# Designing a minibinder against FliS

The target was the flagellar export chaperone FliS from Tatumella.

Target sequence: MKSMTGANAYATISVESAVLSASQSQLTTLLFEGALNALAQARLYIDDGNIKGKGPALSRAMNIIENGLKGPLLEWREDPLAAQLISLYDYMVFRLLQASLHNDAAAVSEAERLLKDITSGWKQSLQLPSGQEGSL

Starting binder sequence: DDDDDDIISLADKEQFQIKMEPILEAYRRILPILKDAIEEDKEILKDPSLSPSERRRYEEILEILENTYNKILAHYKKFKAAYDEFVQ

Predicted starting complex, target first:
Amino acid sequence: MKSMTGANAYATISVESAVLSASQSQLTTLLFEGALNALAQARLYIDDGNIKGKGPALSRAMNIIENGLKGPLLEWREDPLAAQLISLYDYMVFRLLQASLHNDAAAVSEAERLLKDITSGWKQSLQLPSGQEGSL
Amino acid sequence: DDDDDDIISLADKEQFQIKMEPILEAYRRILPILKDAIEEDKEILKDPSLSPSERRRYEEILEILENTYNKILAHYKKFKAAYDEFVQ
């Protein structure tokens, strides 16, 4: 393999950094969408009396919330915003467990509203210019 | 000749791999979760006794799930291709 010059290595590093940052933001957005979709499926199953489908649908939503959304925040729990989000995600999972055990559509709806609010705030933060532009 | 940069490129390659691998793993974890959701709705839609309104609701959820899955898959493929090209 032909080695790269210093100028080529610098350009390559810049491209990989942009891809890494964009992929992390895109993954987070898609994890929110995935969790909301799983909640919508679970709610449909509860509303239609599909007992066999509701448990797996709720489990998918709880998995995405705990492992995809909460997990990365655990190393930041000293930050007040991260701690608040962790508490909200824990509350959502608790409500979804109650929905699974008691067929409680209101518990799913509450988790949905909270997650929609968090998702909306996340999407707004991606659109707002900060003091740190992603300029090339 | 041009070989003087190989040590720096190798160190950059290792740092890139360390930062990218957890992201690839997250894609690999989420995709089967959504695929299971999709397959479950497809099985429900095989029921010929669904009313037209029931069928429409399950079809709407299936469409939303497939759109999200396809977005994630497209992003995974793009990210994986960039990763494979860099570590080649």

All structures and outcomes here were computed, and none was measured in an experiment.

## D to Q at position 12, I to Q at position 23

We began with two substitutions in the binder's first helix. The starting design could not be placed reliably on FliS, so neither old residue had identifiable partners. The candidate was predicted to outperform it and became the parent sequence, the design on which further changes were made.

Binder Q23 hydrogen-bonded to the side chain and backbone of target S23 and lay against Q24 and L27, while binder Q12 found no consistent partner. An amide can make bonds that isoleucine cannot, which may have helped, although neither substitution was tried alone.

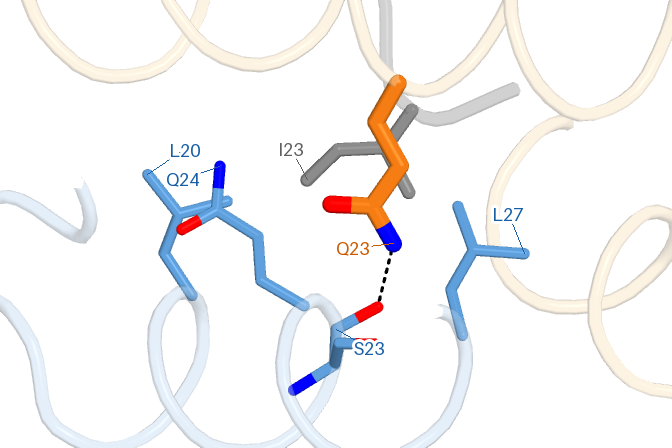
I to Q at position 23 near target L20, S23, Q24 and L27, with the old side chain gray, the new one orange and target residues blue. Only one of the repeated predictions is pictured each time, with dashes for its possible hydrogen bonds; the text goes by what most predictions agree on, which may be fewer bonds.

## R to L at position 57

On the second helix, binder R57 rested against target L44 and formed a salt bridge with D48. With leucine there, the predicted interaction was greatly weakened.

The binder lost its defined placement. Leucine offers a greasy surface but no charge, so the reach and charge of arginine probably mattered.

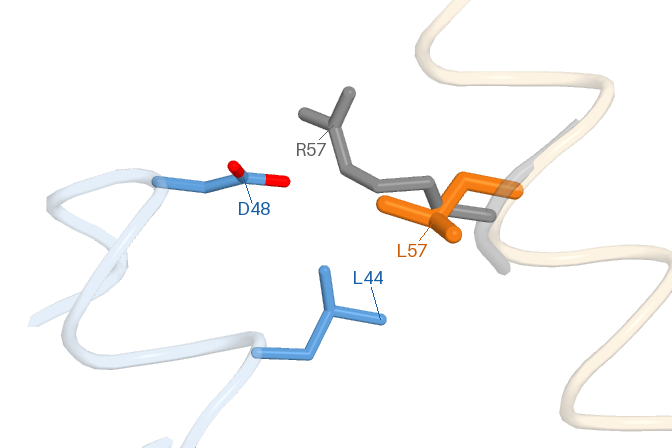
R to L at position 57, overlaid on the earlier pose, with target L44 and D48.

## M to F at position 20, Q to E at position 23, T to I at position 68

Binder M20 grazed target L20, Q23 bonded to target S23, and T68 touched target E33 and hydrogen-bonded to N37. Predicted binding went down sharply.

No dependable complex emerged. Glutamate lacks the amide's hydrogen-bond donor and isoleucine lacks threonine's hydroxyl, so either loss, or the bulkier ring at 20, could have been responsible.

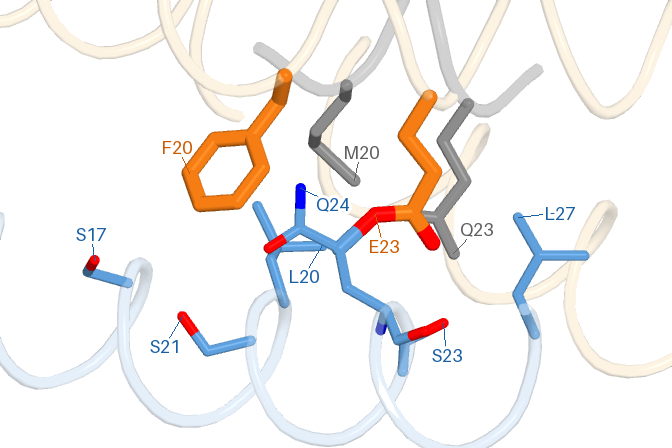
Q to E at position 23 and M to F at position 20, with target S17, L20, S21, S23, Q24 and L27.

## Q to E at position 23, R to Y at position 57, Y to W at position 58

Here the binder's Q23, the partner of target S23, changed along with R57, which paired with target D48, and Y58, which leaned on target L44 and Y45. Versus the parent sequence, this candidate was predicted to bind far worse.

Its position was uncertain. Two separate contact patches had been disturbed, so we could not single out a cause.

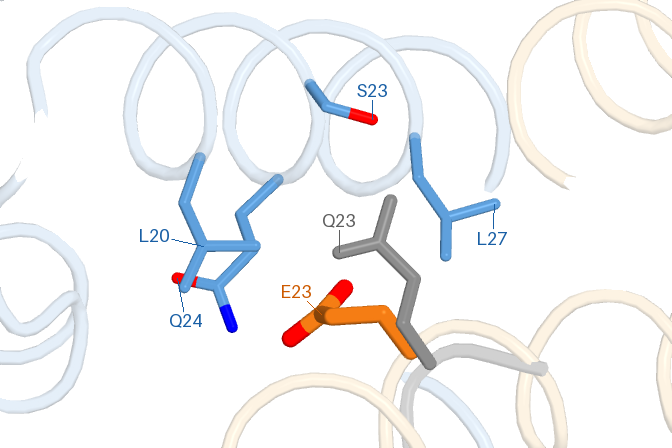
Q to E at position 23, overlaid on the earlier pose, with target L20, S23, Q24 and L27.

## Q to N at position 23, E to K at position 40, F to L at position 79

Besides Q23 and its bonds to target S23, this candidate altered binder E40, which touched target Y45 and paired with R60, and binder F79, which covered target L20 and S23. Modelled binding deteriorated badly.

The complex was unresolved. Plausibly, asparagine was too short, lysine repelled target R60, or leucine covered too little surface.

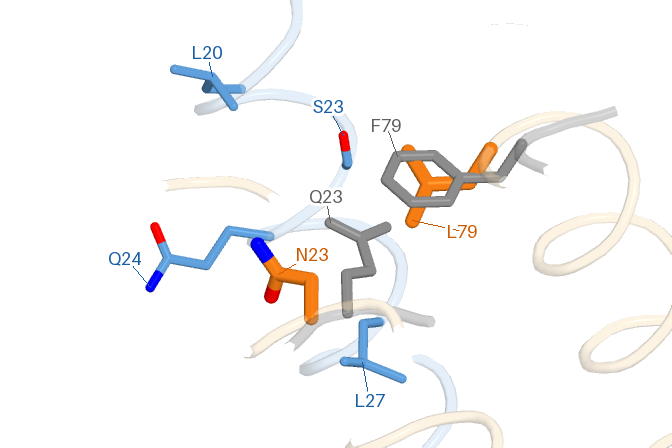
Q to N at position 23 and F to L at position 79, with target L20, S23, Q24 and L27.

## Y to I at position 58

Next came a single substitution at the binder tyrosine lying against target L44 and Y45. Predicted affinity fell steeply.

No clear arrangement remained. Hydrophobicity alone seemed insufficient, perhaps because a short, branched side chain could not replace tyrosine's broad ring and hydroxyl.

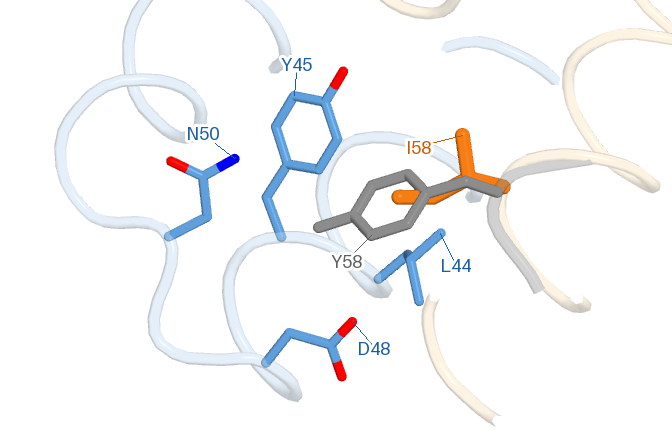
Y to I at position 58, overlaid on the earlier pose, with target L44, Y45, D48 and N50.

## E to D at position 40, R to D at position 57, Y to F at position 58

Binder E40 and R57 formed salt bridges with target R60 and D48, respectively, and Y58 met target L44 and Y45. The candidate was predicted to underperform the parent sequence.

Placement was unreliable, and an acid facing target D48 was a likely liability. The contacts did not explain why this loss was milder than those from single substitutions at 57 and 58.

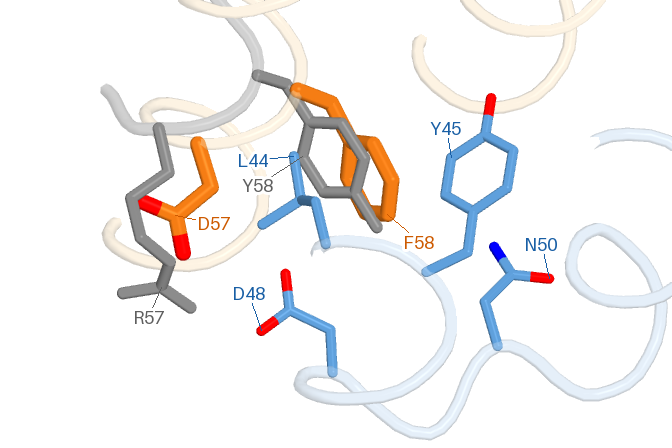
Y to F at position 58 and R to D at position 57, with target L44, Y45, D48 and N50.

## F to E at position 16, I to A at position 72, H to F at position 75

Binder F16 had no regular partner, I72 touched target L30, and H75 lay against target S23 and Q26, hydrogen-bonding to the latter. The computed interaction became much weaker.

The binder found no settled position. Alanine offered less nonpolar surface and phenylalanine could not keep histidine's bond, and either may have contributed.

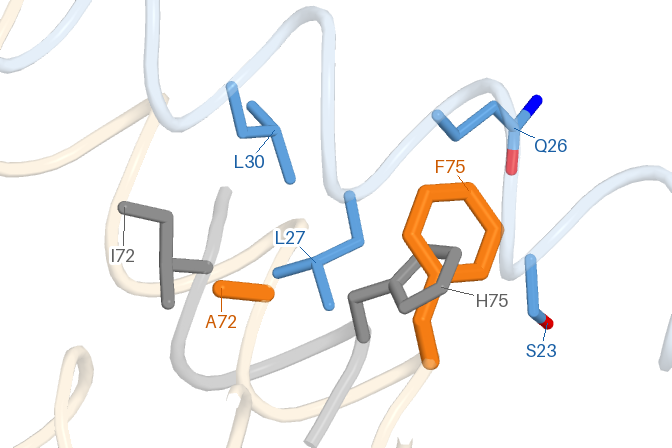
H to F at position 75 and I to A at position 72, with target S23, Q26, L27 and L30.

## Q to D at position 23, A to M at position 37

Binder Q23 bonded to target S23, while A37 sat against target R60 and made a backbone hydrogen bond to Q41. Expected binding dropped a long way.

We obtained no trustworthy pose. Aspartate shortened the side chain and removed its donor, while methionine may have crowded a close approach between the proteins.

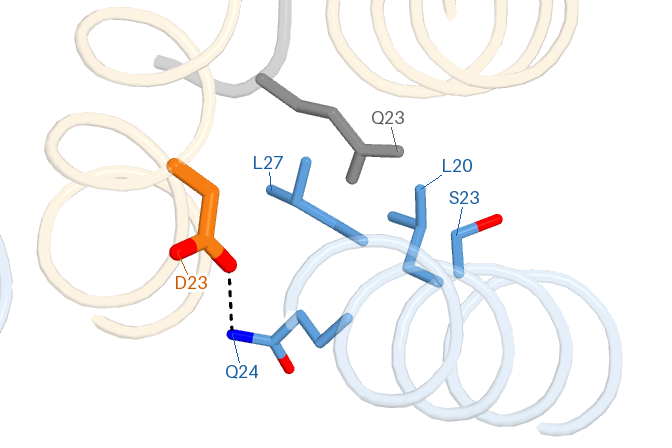
Q to D at position 23, with target L20, S23, Q24 and L27.

## R to K at position 57, L to F at position 65, K to I at position 71

Along the second helix, binder R57 met target L44 and D48, L65 touched target N37, and K71 touched target L30. Compared with the parent sequence, predicted binding was far poorer.

The docking was again ambiguous. Keeping a positive charge at 57 was not enough for this combination, though the other substitutions could have caused the loss.

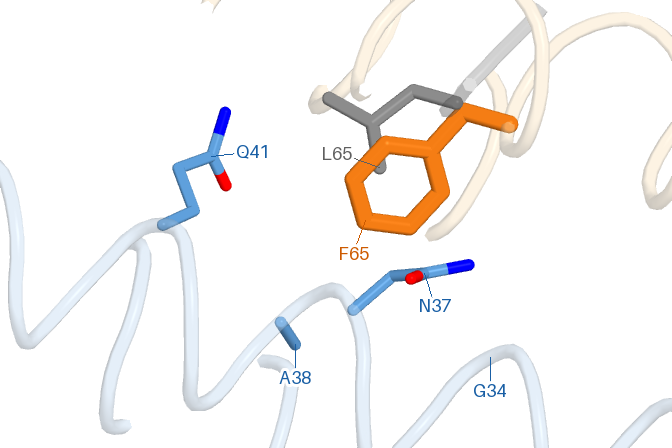
L to F at position 65, with target G34, N37, A38 and Q41.

## D to E at position 36, A to G at position 37, I to D at position 64

Binder D36 formed a salt bridge with target R60, A37 contacted target R60 and Q41, and I64 rested on target N37. Modelled binding improved greatly, and this candidate became the parent sequence.

Binder E36 kept the salt bridge and also lay along target R60. G37 retained its backbone bond to target Q41, and D64 made a backbone hydrogen bond with target N37. Elsewhere, binder F16 reached target L20, Y27 bonded to target S23, and K71 paired with target E33, while H75 left target S23. A longer acid beside a smaller neighbor may have accommodated the target arginine better, but the credit belonged to all three substitutions together.

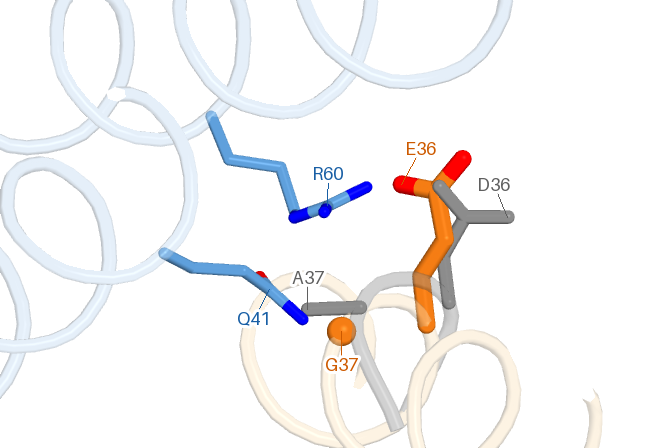
A to G at position 37 and D to E at position 36, with target Q41 and R60.

## I to F at position 33

Binder I33, in the first helix, nestled against target R60, N63 and I64. With phenylalanine, predicted affinity plunged.

The ring touched only target N63. Although binder K19 gained contact with target L20, E36 lost its hold on target R60 and D41 lost its bond to target Q41. The ring was probably too bulky, disrupting nearby polar contacts.

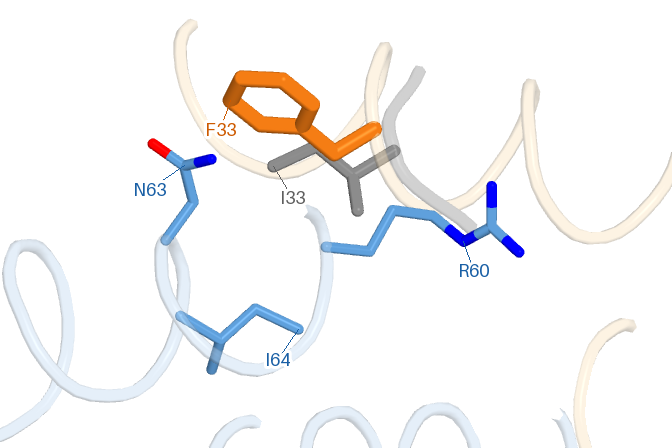
I to F at position 33, with target R60, N63 and I64.

## E to K at position 40, Y to F at position 58, F to M at position 79

Binder E40 paired with target R60, and F79 covered target L20 and S23. Y58 lay on target L44 and Y45 and by now also hydrogen-bonded to D48. The candidate was predicted to fall far short of the parent sequence.

It had no well-defined pose. The charge reversal, the missing hydroxyl and the lost ring at 79 were all plausible causes.

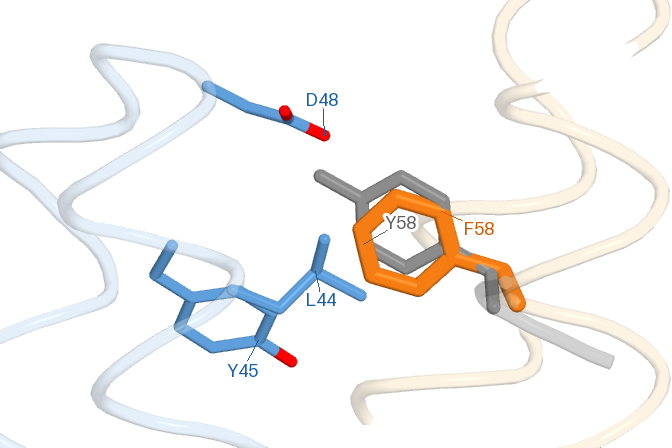
Y to F at position 58, overlaid on the earlier pose, with target L44, Y45 and D48.

## D to T at position 41, K to E at position 71

Binder D41 hydrogen-bonded to target Q41 and Y45, while K71 touched target L30 and formed a salt bridge with E33. The modelled interaction was severely weakened.

The binder could not be located with confidence. Glutamate may have repelled target E33, and threonine may not have sustained aspartate's bonds.

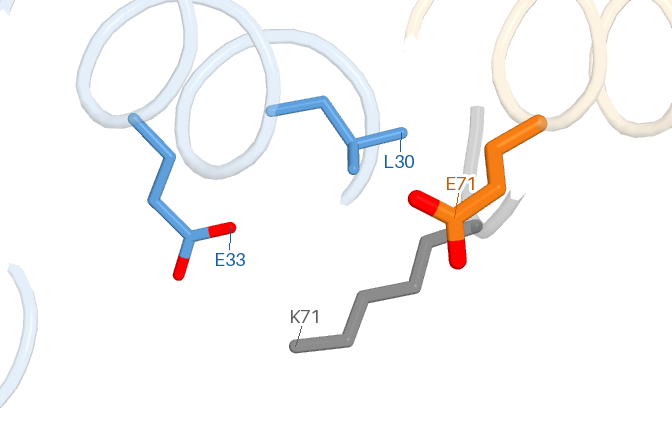
K to E at position 71, with target L30 and E33.

## I to L at position 33

We returned to the binder isoleucine that contacted target R60, N63 and I64. Predicted binding stayed about level, and the parent sequence was retained.

Leucine touched target R60 and N63 but not I64. Binder Y27 lost its bond to target S23, and E36 no longer lay along target R60, though their salt bridge survived. The site seemed to tolerate a similarly sized aliphatic side chain.

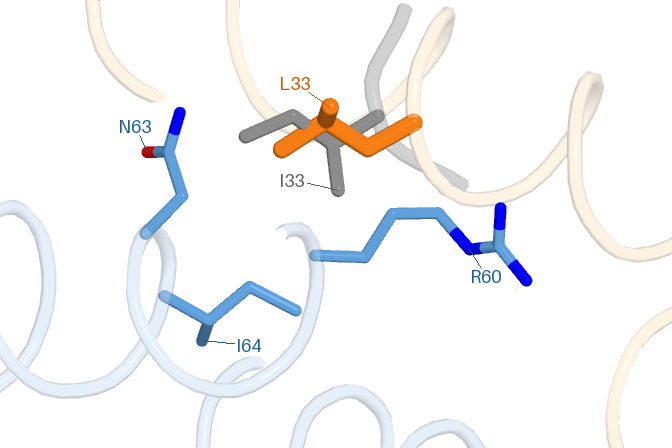
I to L at position 33, with target R60, N63 and I64.

## R to M at position 29

Binder R29, in the first helix, rested against target N67. With methionine, the candidate was predicted to bind better, and it became the parent sequence.

M29 kept that contact and added target I64, suggesting that a flexible nonpolar chain suited this spot. Binder D1 and A26 also reached target K2 and L27, respectively. The gain came even though binder Q23 lost its bond to the backbone of target S23, Y27 lost its bond to that serine, and I61 left target L44.

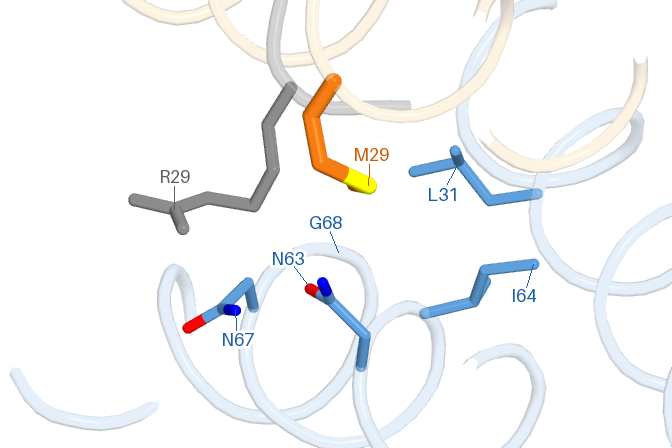
R to M at position 29, with target L31, N63, I64, N67 and G68.

## Y to F at position 27, H to A at position 75, A to F at position 82

Binder Y27 touched target L27, H75 touched target Q26 and L30, and A82 had no lasting contact. Computed binding deteriorated, so the parent sequence stayed.

The binder shifted. F27 spread across target L27, L30 and L31, F82 reached target L20, and A75 only brushed target L27 and L30. Other contacts appeared, but binder Q23 lost its bond to target S23, and D1 and F16 left target K2 and E16. The added nonpolar contact apparently did not repay those losses.

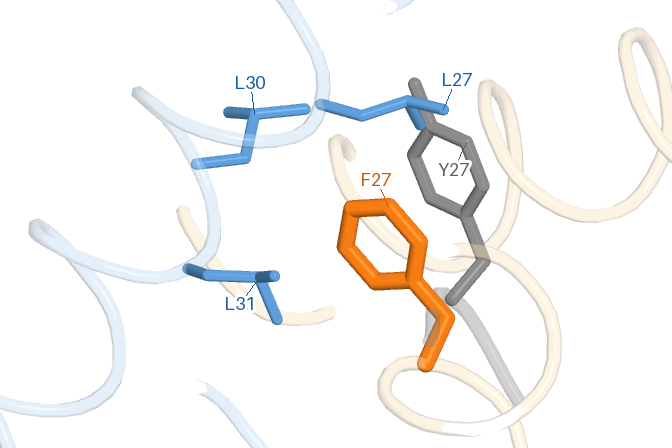
Y to F at position 27, with target L27, L30 and L31.

## The resulting design and the preferences of FliS

The best design carried Q12, Q23, M29, E36, G37 and D64. It had a confidently modelled interface and was predicted to bind far better than the start.

Final binder sequence: DDDDDDIISLAQKEQFQIKMEPQLEAYRMILPILKEGIEEDKEILKDPSLSPSERRRYEEILEDLENTYNKILAHYKKFKAAYDEFVQ

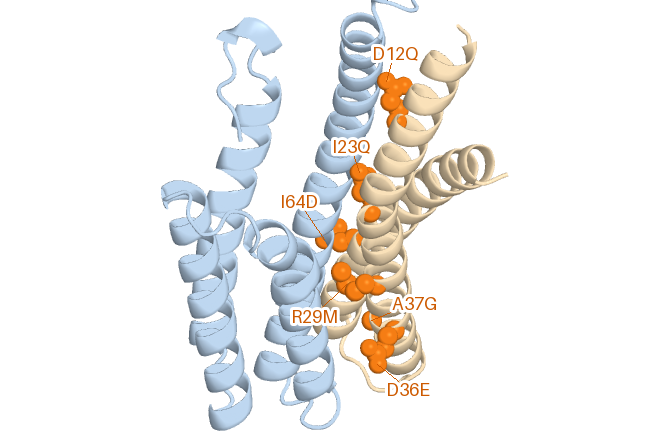
The final complex, with the target pale blue, the binder pale orange and side chains that differ from the start as orange spheres.

The clearest lessons came from single substitutions. The predictions favored methionine at binder position 29, beside target I64, and isoleucine or leucine at 33. They also favored arginine at 57 and tyrosine at 58, facing target L44 and D48.

Grouped substitutions gave more tentative support to glutamine at binder position 23 for target S23, glutamates at 36 and 40 for target R60, and glycine at 37 and aspartate at 41 for target Q41. The same held for aspartate at binder position 64 and threonine at 68 near target N37, and lysine at 71 opposite target E33. Binder I72, H75 and F79 covered the target stretch from S23 to L30.

Overall, the predictions favored well-fitted nonpolar side chains among complementary charges and hydrogen bonds. They argued against a bulky ring at 33, against aliphatic replacements at 57 or 58 and, less directly, against reversing the charges facing target E33, D48 and R60.